The target is a bacterial cupin domain protein, and the binder is a nanobody (VHH).

Target sequence: MNIFDFKEEKRENELIDILCREKNLRIERILSYGQTSDWMIQDEDEWVLVIKGKGILEFEDFSLELNPGESFFIKKGQKHRVSYTSKEETTLWLCVFVK

Starting nanobody: QVQLQESGGGLVEAGGSLRLSCLGSGLTSSLQGNGWFRQAPGKEREFVASITRSGSYTNYADSVKGRFTISRDNAKNTVYLQMSSLKPEDTAVYYCAGVDHSGDRVWGQGTQVTVSS

Predicted starting complex, target first:
Amino acid sequence: MNIFDFKEEKRENELIDILCREKNLRIERILSYGQTSDWMIQDEDEWVLVIKGKGILEFEDFSLELNPGESFFIKKGQKHRVSYTSKEETTLWLCVFVK
Amino acid sequence: QVQLQESGGGLVEAGGSLRLSCLGSGLTSSLQGNGWFRQAPGKEREFVASITRSGSYTNYADSVKGRFTISRDNAKNTVYLQMSSLKPEDTAVYYCAGVDHSGDRVWGQGTQVTVSS
Repeated sequence: MNIFDFKEEKRENELIDILCREKNLRIERILSYGQTSDWMIQDEDEWVLVIKGKGILEFEDFSLELNPGESFFIKKGQKHRVSYTSKEETTLWLCVFVK
Repeated sequence: QVQLQESGGGLVEAGGSLRLSCLGSGLTSSLQGNGWFRQAPGKEREFVASITRSGSYTNYADSVKGRFTISRDNAKNTVYLQMSSLKPEDTAVYYCAGVDHSGDRVWGQGTQVTVSS
């Protein structure tokens, strides 16, 4: 799949595509357009890269902005949420989950 | 490697103001965000404020909202904490922190703030 192959449009819900699934590894493409999330705790480590758009990750004691080309490693058990995604364009996330 | 150095702590009367500075050196571009934390005697280190690398998003602990302001000057590699309306319960060692892309934290050595009643 070409990760840039998508229709540029507003979405009420995020679009999630699984690019790769292996024994201890999952890779997803996530398309956001202004969505945020509730607080969550994951039982997998996650490396996340923003390729297009903009996202803000909020932790209990830290917040950080991911612009195109920027990444962050979310350790399993860290409580976090997506507090902002761009309302002007699609935000393209590449997410690698590791057990 | 990144090093963070706090300055600006001291003794101040209740109701007063103080500005803390956090000077970064080394690979400061590796930090995705910065923050201030504090630790009073006998208590756990607690979050005070955070700021994104661009300065576009800030967050505050409820206990300091409206009294403290975090800001940054990236040309000087410096993050600030402007503290006003200080209370005795703000007495603590204040630590500057950064977080990198791996989620690892970098800490300064701390600066003492003492608020007298």

The site centres on two stretches of the target, I56 to L66 and E70 to K75, with Q78, R81 and S83 nearby. It spans strands and loops, mixing hydrophobic side chains with polar and charged ones.

All structures and binding outcomes here are computed estimates; none has been measured. Residues are numbered sequentially along each chain, without an antibody numbering scheme. Replacements are always in the binder, and each variant is compared with the parent sequence, the best design up to that point.

## Variant 1: Q32L

Binder Q32, in CDR1, hydrogen-bonds to the backbone of target S71. True or false: Q32L changes binding very little.

Prediction: False; binding improves. Leucine gives up the hydrogen bond and rests against target L64 and L66. Covering these hydrophobic side chains is probably worth more than the polar contact. Q32L enters the parent sequence.

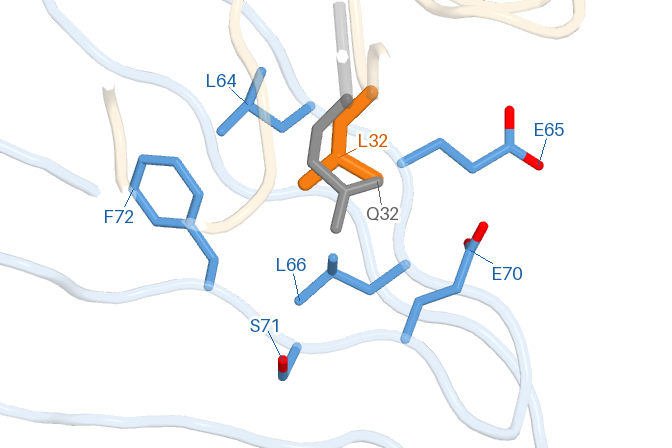
Q32L beside target L64, L66 and S71, with the old side chain gray, the new one orange and target residues blue. Each close-up shows one of several predicted models, with close polar atoms joined by dashes; only those that persist from model to model count as bonds in the text.

## Variant 2: H101Q

In CDR3, H101 lies against target E70, hydrogen-bonds to the S71 backbone and pairs its own backbone with that of F73. Can you tell whether H101Q improves or worsens binding?

Prediction: Neither; it looks neutral. Glutamine only grazes target S71, F72 and F73, and the contacts do not explain why that costs so little. H101 stays.

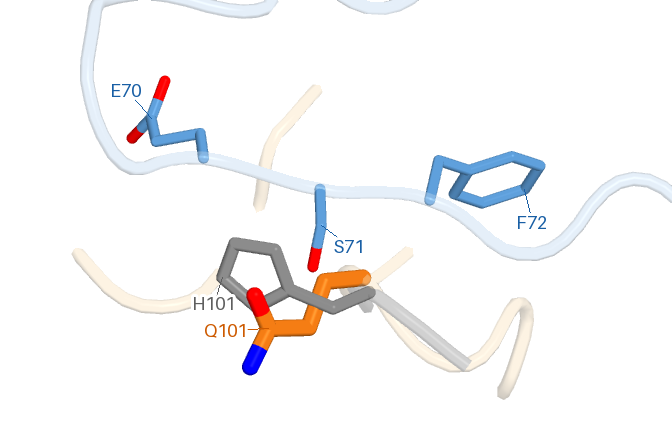
H101Q with target E70, S71 and F72.

## Variant 3: L32R

Binder L32 sits against target L64 and L66. Is L32R a gain, a loss or neutral for binding?

Prediction: Loss. The arginine cannot be placed with confidence, so its contacts are unknown. A charged group is plausibly a poor partner for two leucines, and L32 is retained.

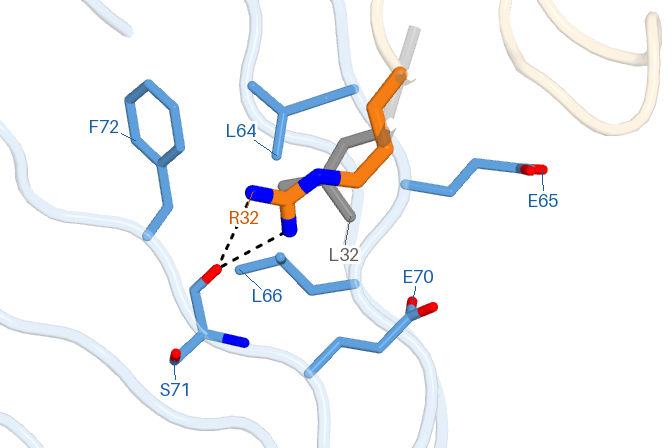
L32R near target L64, L66 and E70.

## Variant 4: R105W

R105, in CDR3, forms a salt bridge with target D61 and leans on F62. Would R105W hurt the binder's grip?

Prediction: Yes, it would weaken binding. Tryptophan still meets target F62 but has no charge to offer D61. The missing salt bridge is the likely cost, and the parent sequence is unchanged.

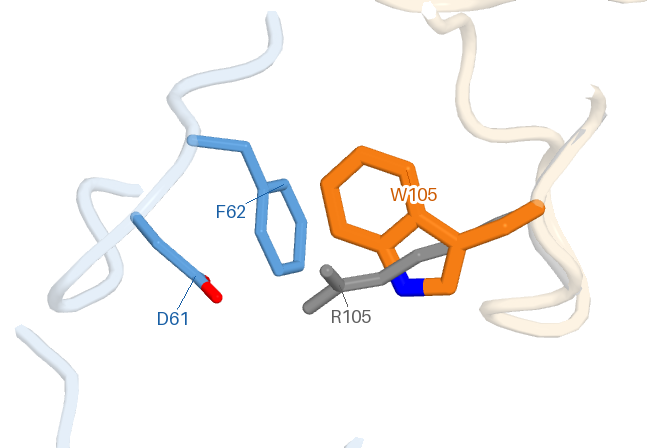
R105W beside target D61 and F62.

## Variant 5: G103N

G103, in CDR3, makes only glancing contact with target F72. Could G103N weaken the interaction?

Prediction: Unlikely; it should strengthen it greatly. Asparagine fits against target F72 and K75 and hydrogen-bonds to both Q78 and the F73 backbone. Its amide, able to donate and accept hydrogen bonds, seems to reach partners that glycine leaves unused. G103N is carried forward.

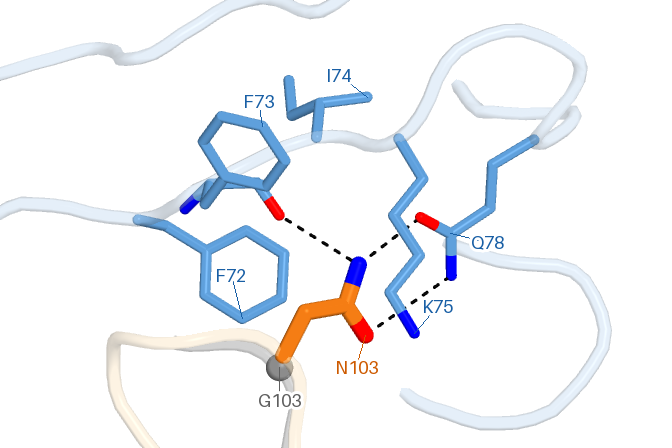
G103N among target F72, F73, K75 and Q78.

## Variant 6: N103S

Binder N103 now touches target F72 and K75 and bonds to Q78 and the F73 backbone. After N103S, how well does the nanobody bind?

Prediction: Probably far less well than before. Serine keeps target F72 and the Q78 hydrogen bond, but loses K75 and the backbone bond. It appears too short to span these partners, so N103 stays.

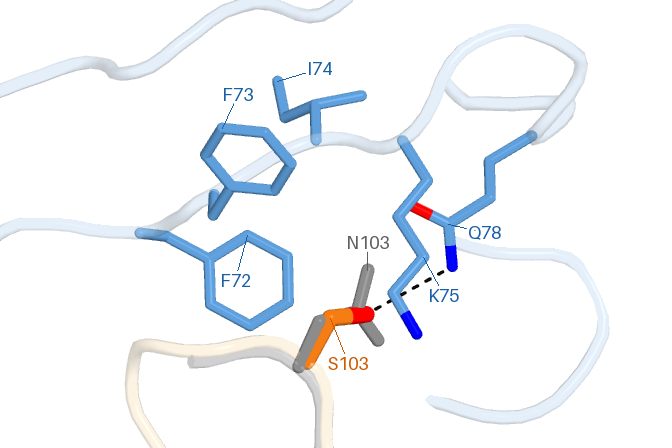
N103S with target F72, F73, K75 and Q78.

## Variant 7: D100W

D100, in CDR3, scarcely reaches target F72. True or false: D100W makes little difference to binding.

Prediction: False; binding deteriorates sharply. Tryptophan hardly reaches F72 either. Elsewhere, binder F37 loses contact with target F62, and binder Y57 loses its packing and hydrogen bond with target E58. The bulky ring may shift how the nanobody sits. The replacement is dropped.

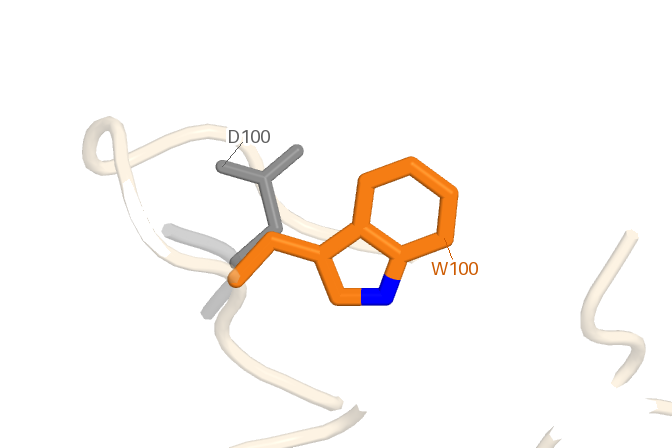
D100W, with no target residue close enough to be drawn.

## Variant 8: N103V

The amide-bearing N103 has hydrogen bonds to target Q78 and the F73 backbone, besides touching F72 and K75. Does N103V improve or worsen binding?

Prediction: It worsens it greatly. Valine packs against target F72, K75 and Q78 but makes neither hydrogen bond. Binder L32 picks up target L66 and E70, while binder F37 loses target F62. Taken with serine, this suggests that position 103 needs both reach and hydrogen bonding. Asparagine is kept.

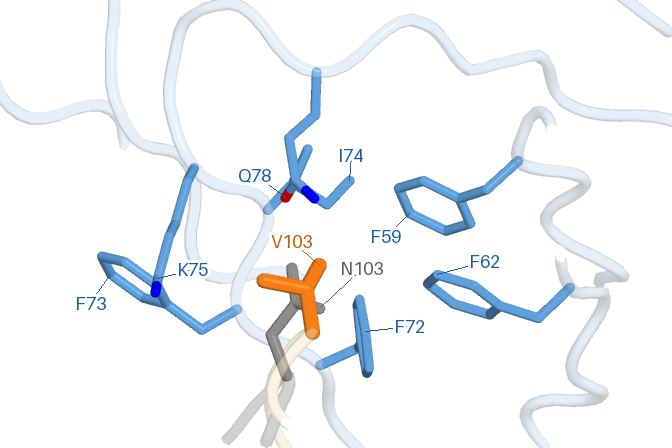
N103V near target F72, F73, K75 and Q78.

## Variant 9: S50T/R105K

S50, in CDR2, touches target F62, as does R105, which also pairs with target D61. How would you label S50T/R105K: gain, loss or neutral?

Prediction: Gain. Threonine keeps target F62, adds contact with S63 and hydrogen-bonds to its backbone. Lysine preserves both of arginine's interactions, and binder L32 gains contact with target L66. The new threonine contacts are a plausible cause, but this variant alone cannot separate the two replacements. Both join the parent sequence.

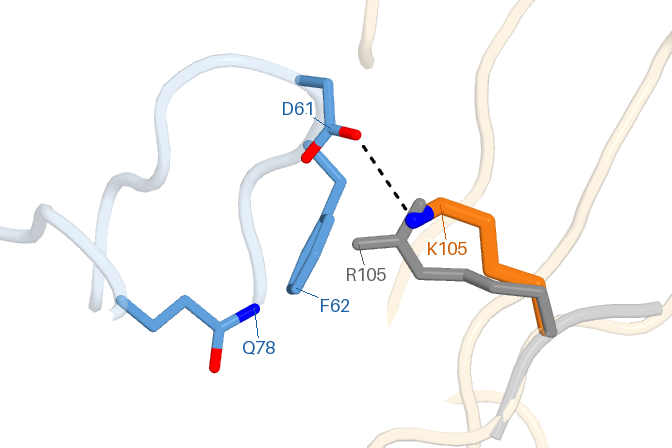
R105K beside target D61, F62 and Q78.

## Variant 10: S54E/N103D

S54, in CDR2, hydrogen-bonds to target E65, while N103 engages target F72, F73, K75 and Q78. Would S54E/N103D loosen the binder's hold?

Prediction: Yes, it would weaken binding severely. The new glutamate forms a salt bridge with target K54. It also touches target E65 and bonds to it through the backbone, but brings like charges close together. Aspartate at 103 retains only target F72; unlike asparagine, its side chain cannot donate a hydrogen bond. Repulsion, lost bonds or both could be responsible, and neither replacement is kept.

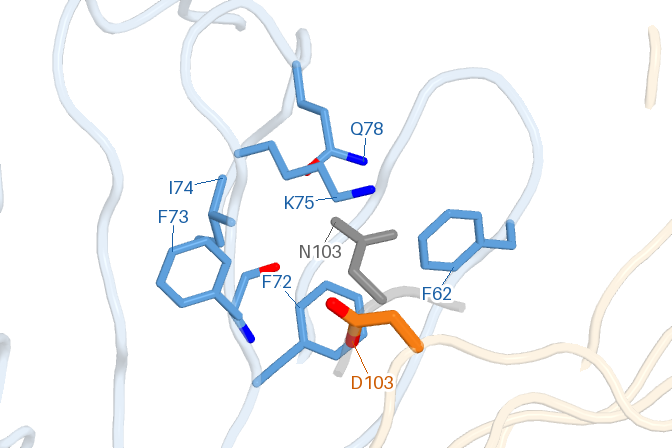
N103D with target F72, F73, K75 and Q78.

## Variant 11: T52V

T52, in CDR2, lies along target S63, L64 and E65. Could T52V weaken the interaction?

Prediction: Unlikely; it should strengthen it. Valine touches the same three residues, so the contacts alone do not explain the gain. It has nearly threonine's shape, with a methyl in place of the hydroxyl, and may be easier to bury against this strand. T52V is carried forward.

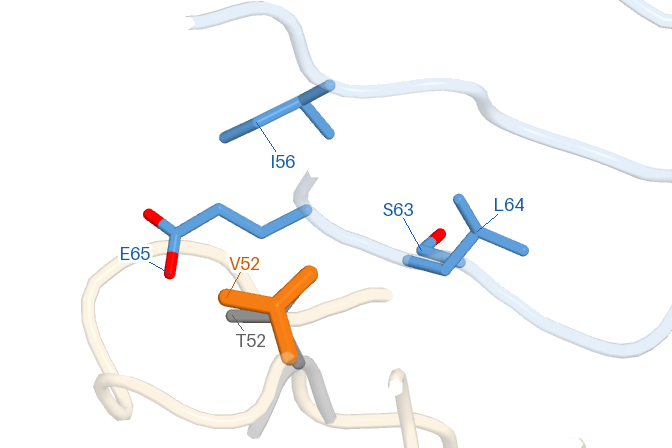
T52V against target S63, L64 and E65.

## Variant 12: I51V/Y57F

In CDR2, I51 just brushes target S63, while Y57 covers target I56, S63 and S83 and hydrogen-bonds to E58. After I51V/Y57F, how well does the nanobody bind?

Prediction: Probably about as well as before. Valine remains marginal, and phenylalanine keeps the ring contacts, touching target E58 without bonding to it. Binder L32 gains a backbone-to-backbone hydrogen bond with target E65. The tyrosine hydroxyl looks dispensable, although offsetting effects are possible. The parent sequence stands.

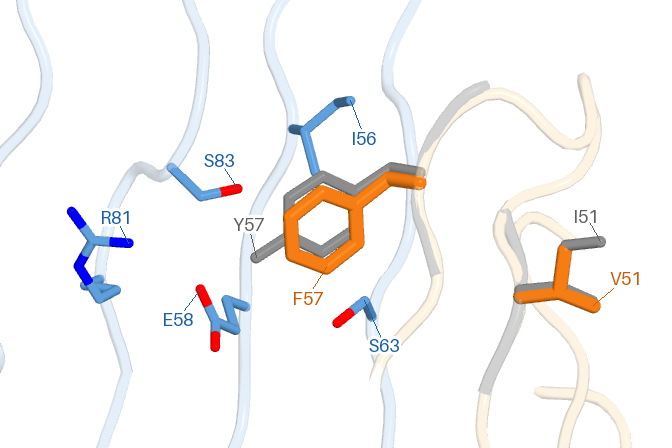
Y57F and I51V with target I56, E58, S63 and S83.

## Variant 13: T50F

Binder T50 contacts target F62 and S63 and hydrogen-bonds to the S63 backbone. True or false: T50F leaves binding much the same.

Prediction: False; binding deteriorates steeply. Phenylalanine touches the same residues without the hydrogen bond. Binder N59 switches its hydrogen bond from target E58 to S63, and binder K105 loses target F62. The ring probably crowds a space suited to a small hydroxyl-bearing residue. T50 remains.

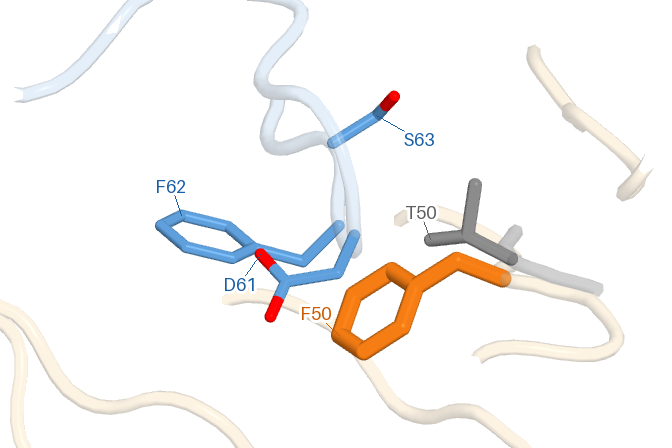
T50F beside target D61, F62 and S63.

## Variant 14: D100F

Binder D100 has only its faint contact with target F72. Can you tell whether D100F helps or harms binding?

Prediction: It harms it. Phenylalanine merely skims target S71. Binder N103 loses target F72 and its bond to the F73 backbone, though it gains packing on Q78. Binder Y57 adds contact with target E58, and binder L32 a backbone bond with target E65. Both aromatics tried at 100 disturb contacts elsewhere, so aspartate may help shape CDR3. It stays.

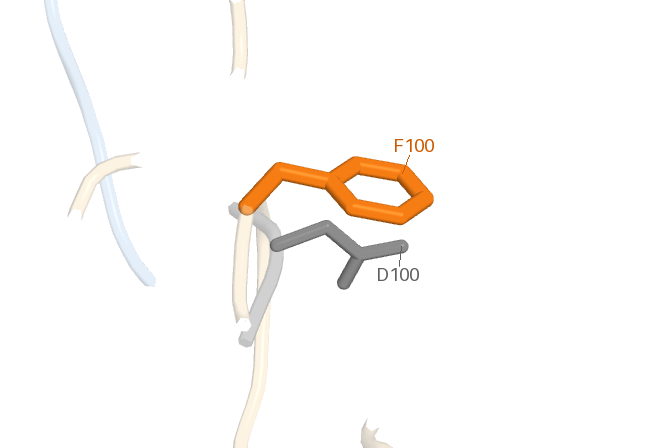
D100F, with no target residue near enough to appear.

## Variant 15: L32I

In the current parent sequence, L32 touches target L64, L66, E70 and F72. Does L32I count as gain, loss or neutral?

Prediction: Neutral. Isoleucine keeps target L64 and F72 but not L66 or E70, and the backbone of binder N103 gains a hydrogen bond to target K75. Either aliphatic shape seems to serve this hydrophobic patch. Leucine is retained.

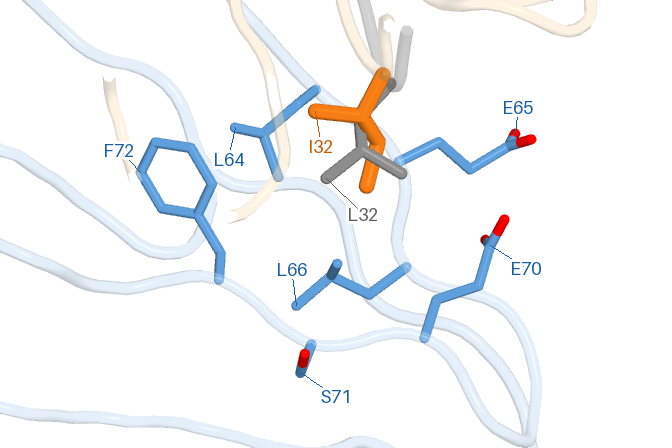
L32I near target L64, L66, E70 and F72.

## Variant 16: G33R

G33, in CDR1, is barely in contact with target S63 and L64. Would G33R hurt the binder's grip?

Prediction: Yes, it would weaken binding greatly. The model gives no reliable placement for the arginine, so the reason is uncertain. There may be no room for a long, charged side chain so near the target strand. Glycine is kept.

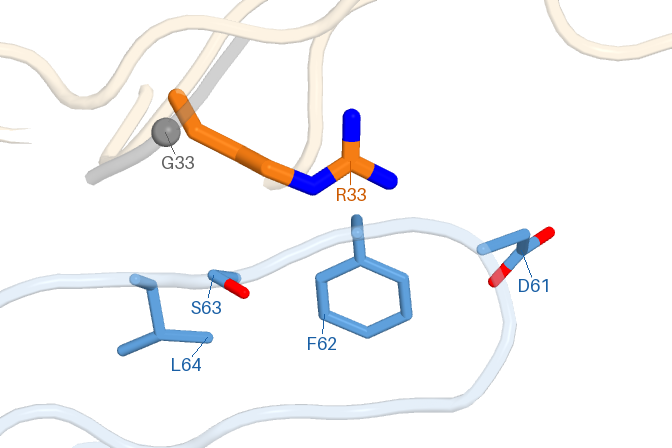
G33R with target F62, S63 and L64.

## Variant 17: Y57H

Binder Y57 rests on target I56, S63 and S83 and bonds to E58. Could Y57H weaken the interaction?

Prediction: Unlikely; it should stay similar. Histidine keeps only target I56, while binder N59 gains a hydrogen bond to target S63. That bond may compensate, or the contact with I56, shared by all three rings tried, may be enough. Y57 stays.

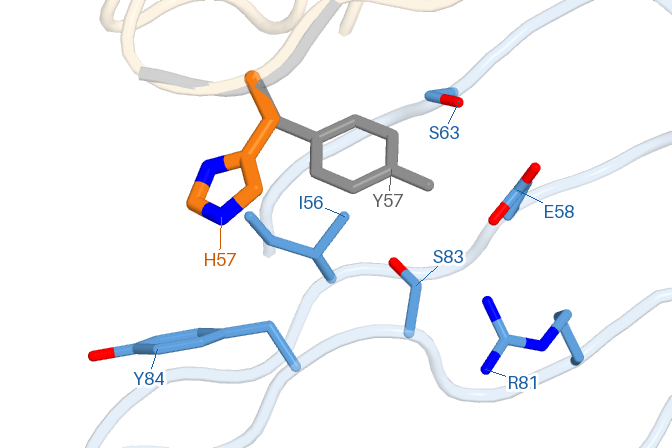
Y57H beside target I56, E58, S63 and S83.

## Variant 18: K105R

Binder K105 makes a salt bridge with target D61 and touches F62. After K105R, how well does the nanobody bind?

Prediction: Probably about as well as before. Arginine makes the same contacts, so either positive side chain appears to suit. This also points to S50T as the likely source of the predicted gain in variant 9. K105 remains.

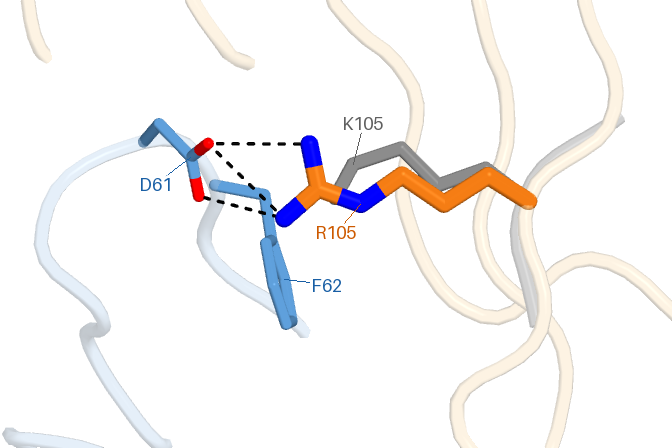
K105R beside target D61 and F62.

## The resulting design

The best design overall is variant 11, which carries Q32L/S50T/T52V/G103N/R105K. Its modelled interface is confident, and it is predicted to bind far better than the starting nanobody.

Final sequence: QVQLQESGGGLVEAGGSLRLSCLGSGLTSSLLGNGWFRQAPGKEREFVATIVRSGSYTNYADSVKGRFTISRDNAKNTVYLQMSSLKPEDTAVYYCAGVDHSNDKVWGQGTQVTVSS

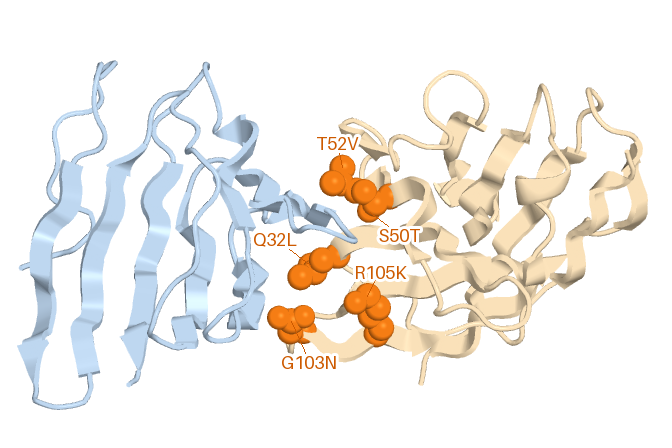
The whole final complex, with the target pale blue, the binder pale orange and side chains that differ from the start as orange spheres.

## What this target wants

The predictions favor asparagine at binder position 103, where it lies against target F72 and K75 and bonds to Q78 and the F73 backbone. They favor leucine or isoleucine at 32 for the patch around target L64 and F72, and valine at 52 along target S63 to E65. Position 50 suits threonine, which bonds to the target S63 backbone. Position 105 suits lysine or arginine opposite target D61.

Binder positions 57 and 101 look more forgiving. Other modelled contacts are never tested alone: framework F37 and F47 with target D61, R53 with target E70, S54 with target E65, N59 with target E58, and V99 with target F62 and F72.

The predictions argue against arginine at binder positions 32 and 33, bulky aromatics at 50, 100 and 105, serine or valine at 103, and the acidic pair S54E/N103D. Position 100 adds a caution: a residue that hardly meets the target can still matter for predicted binding.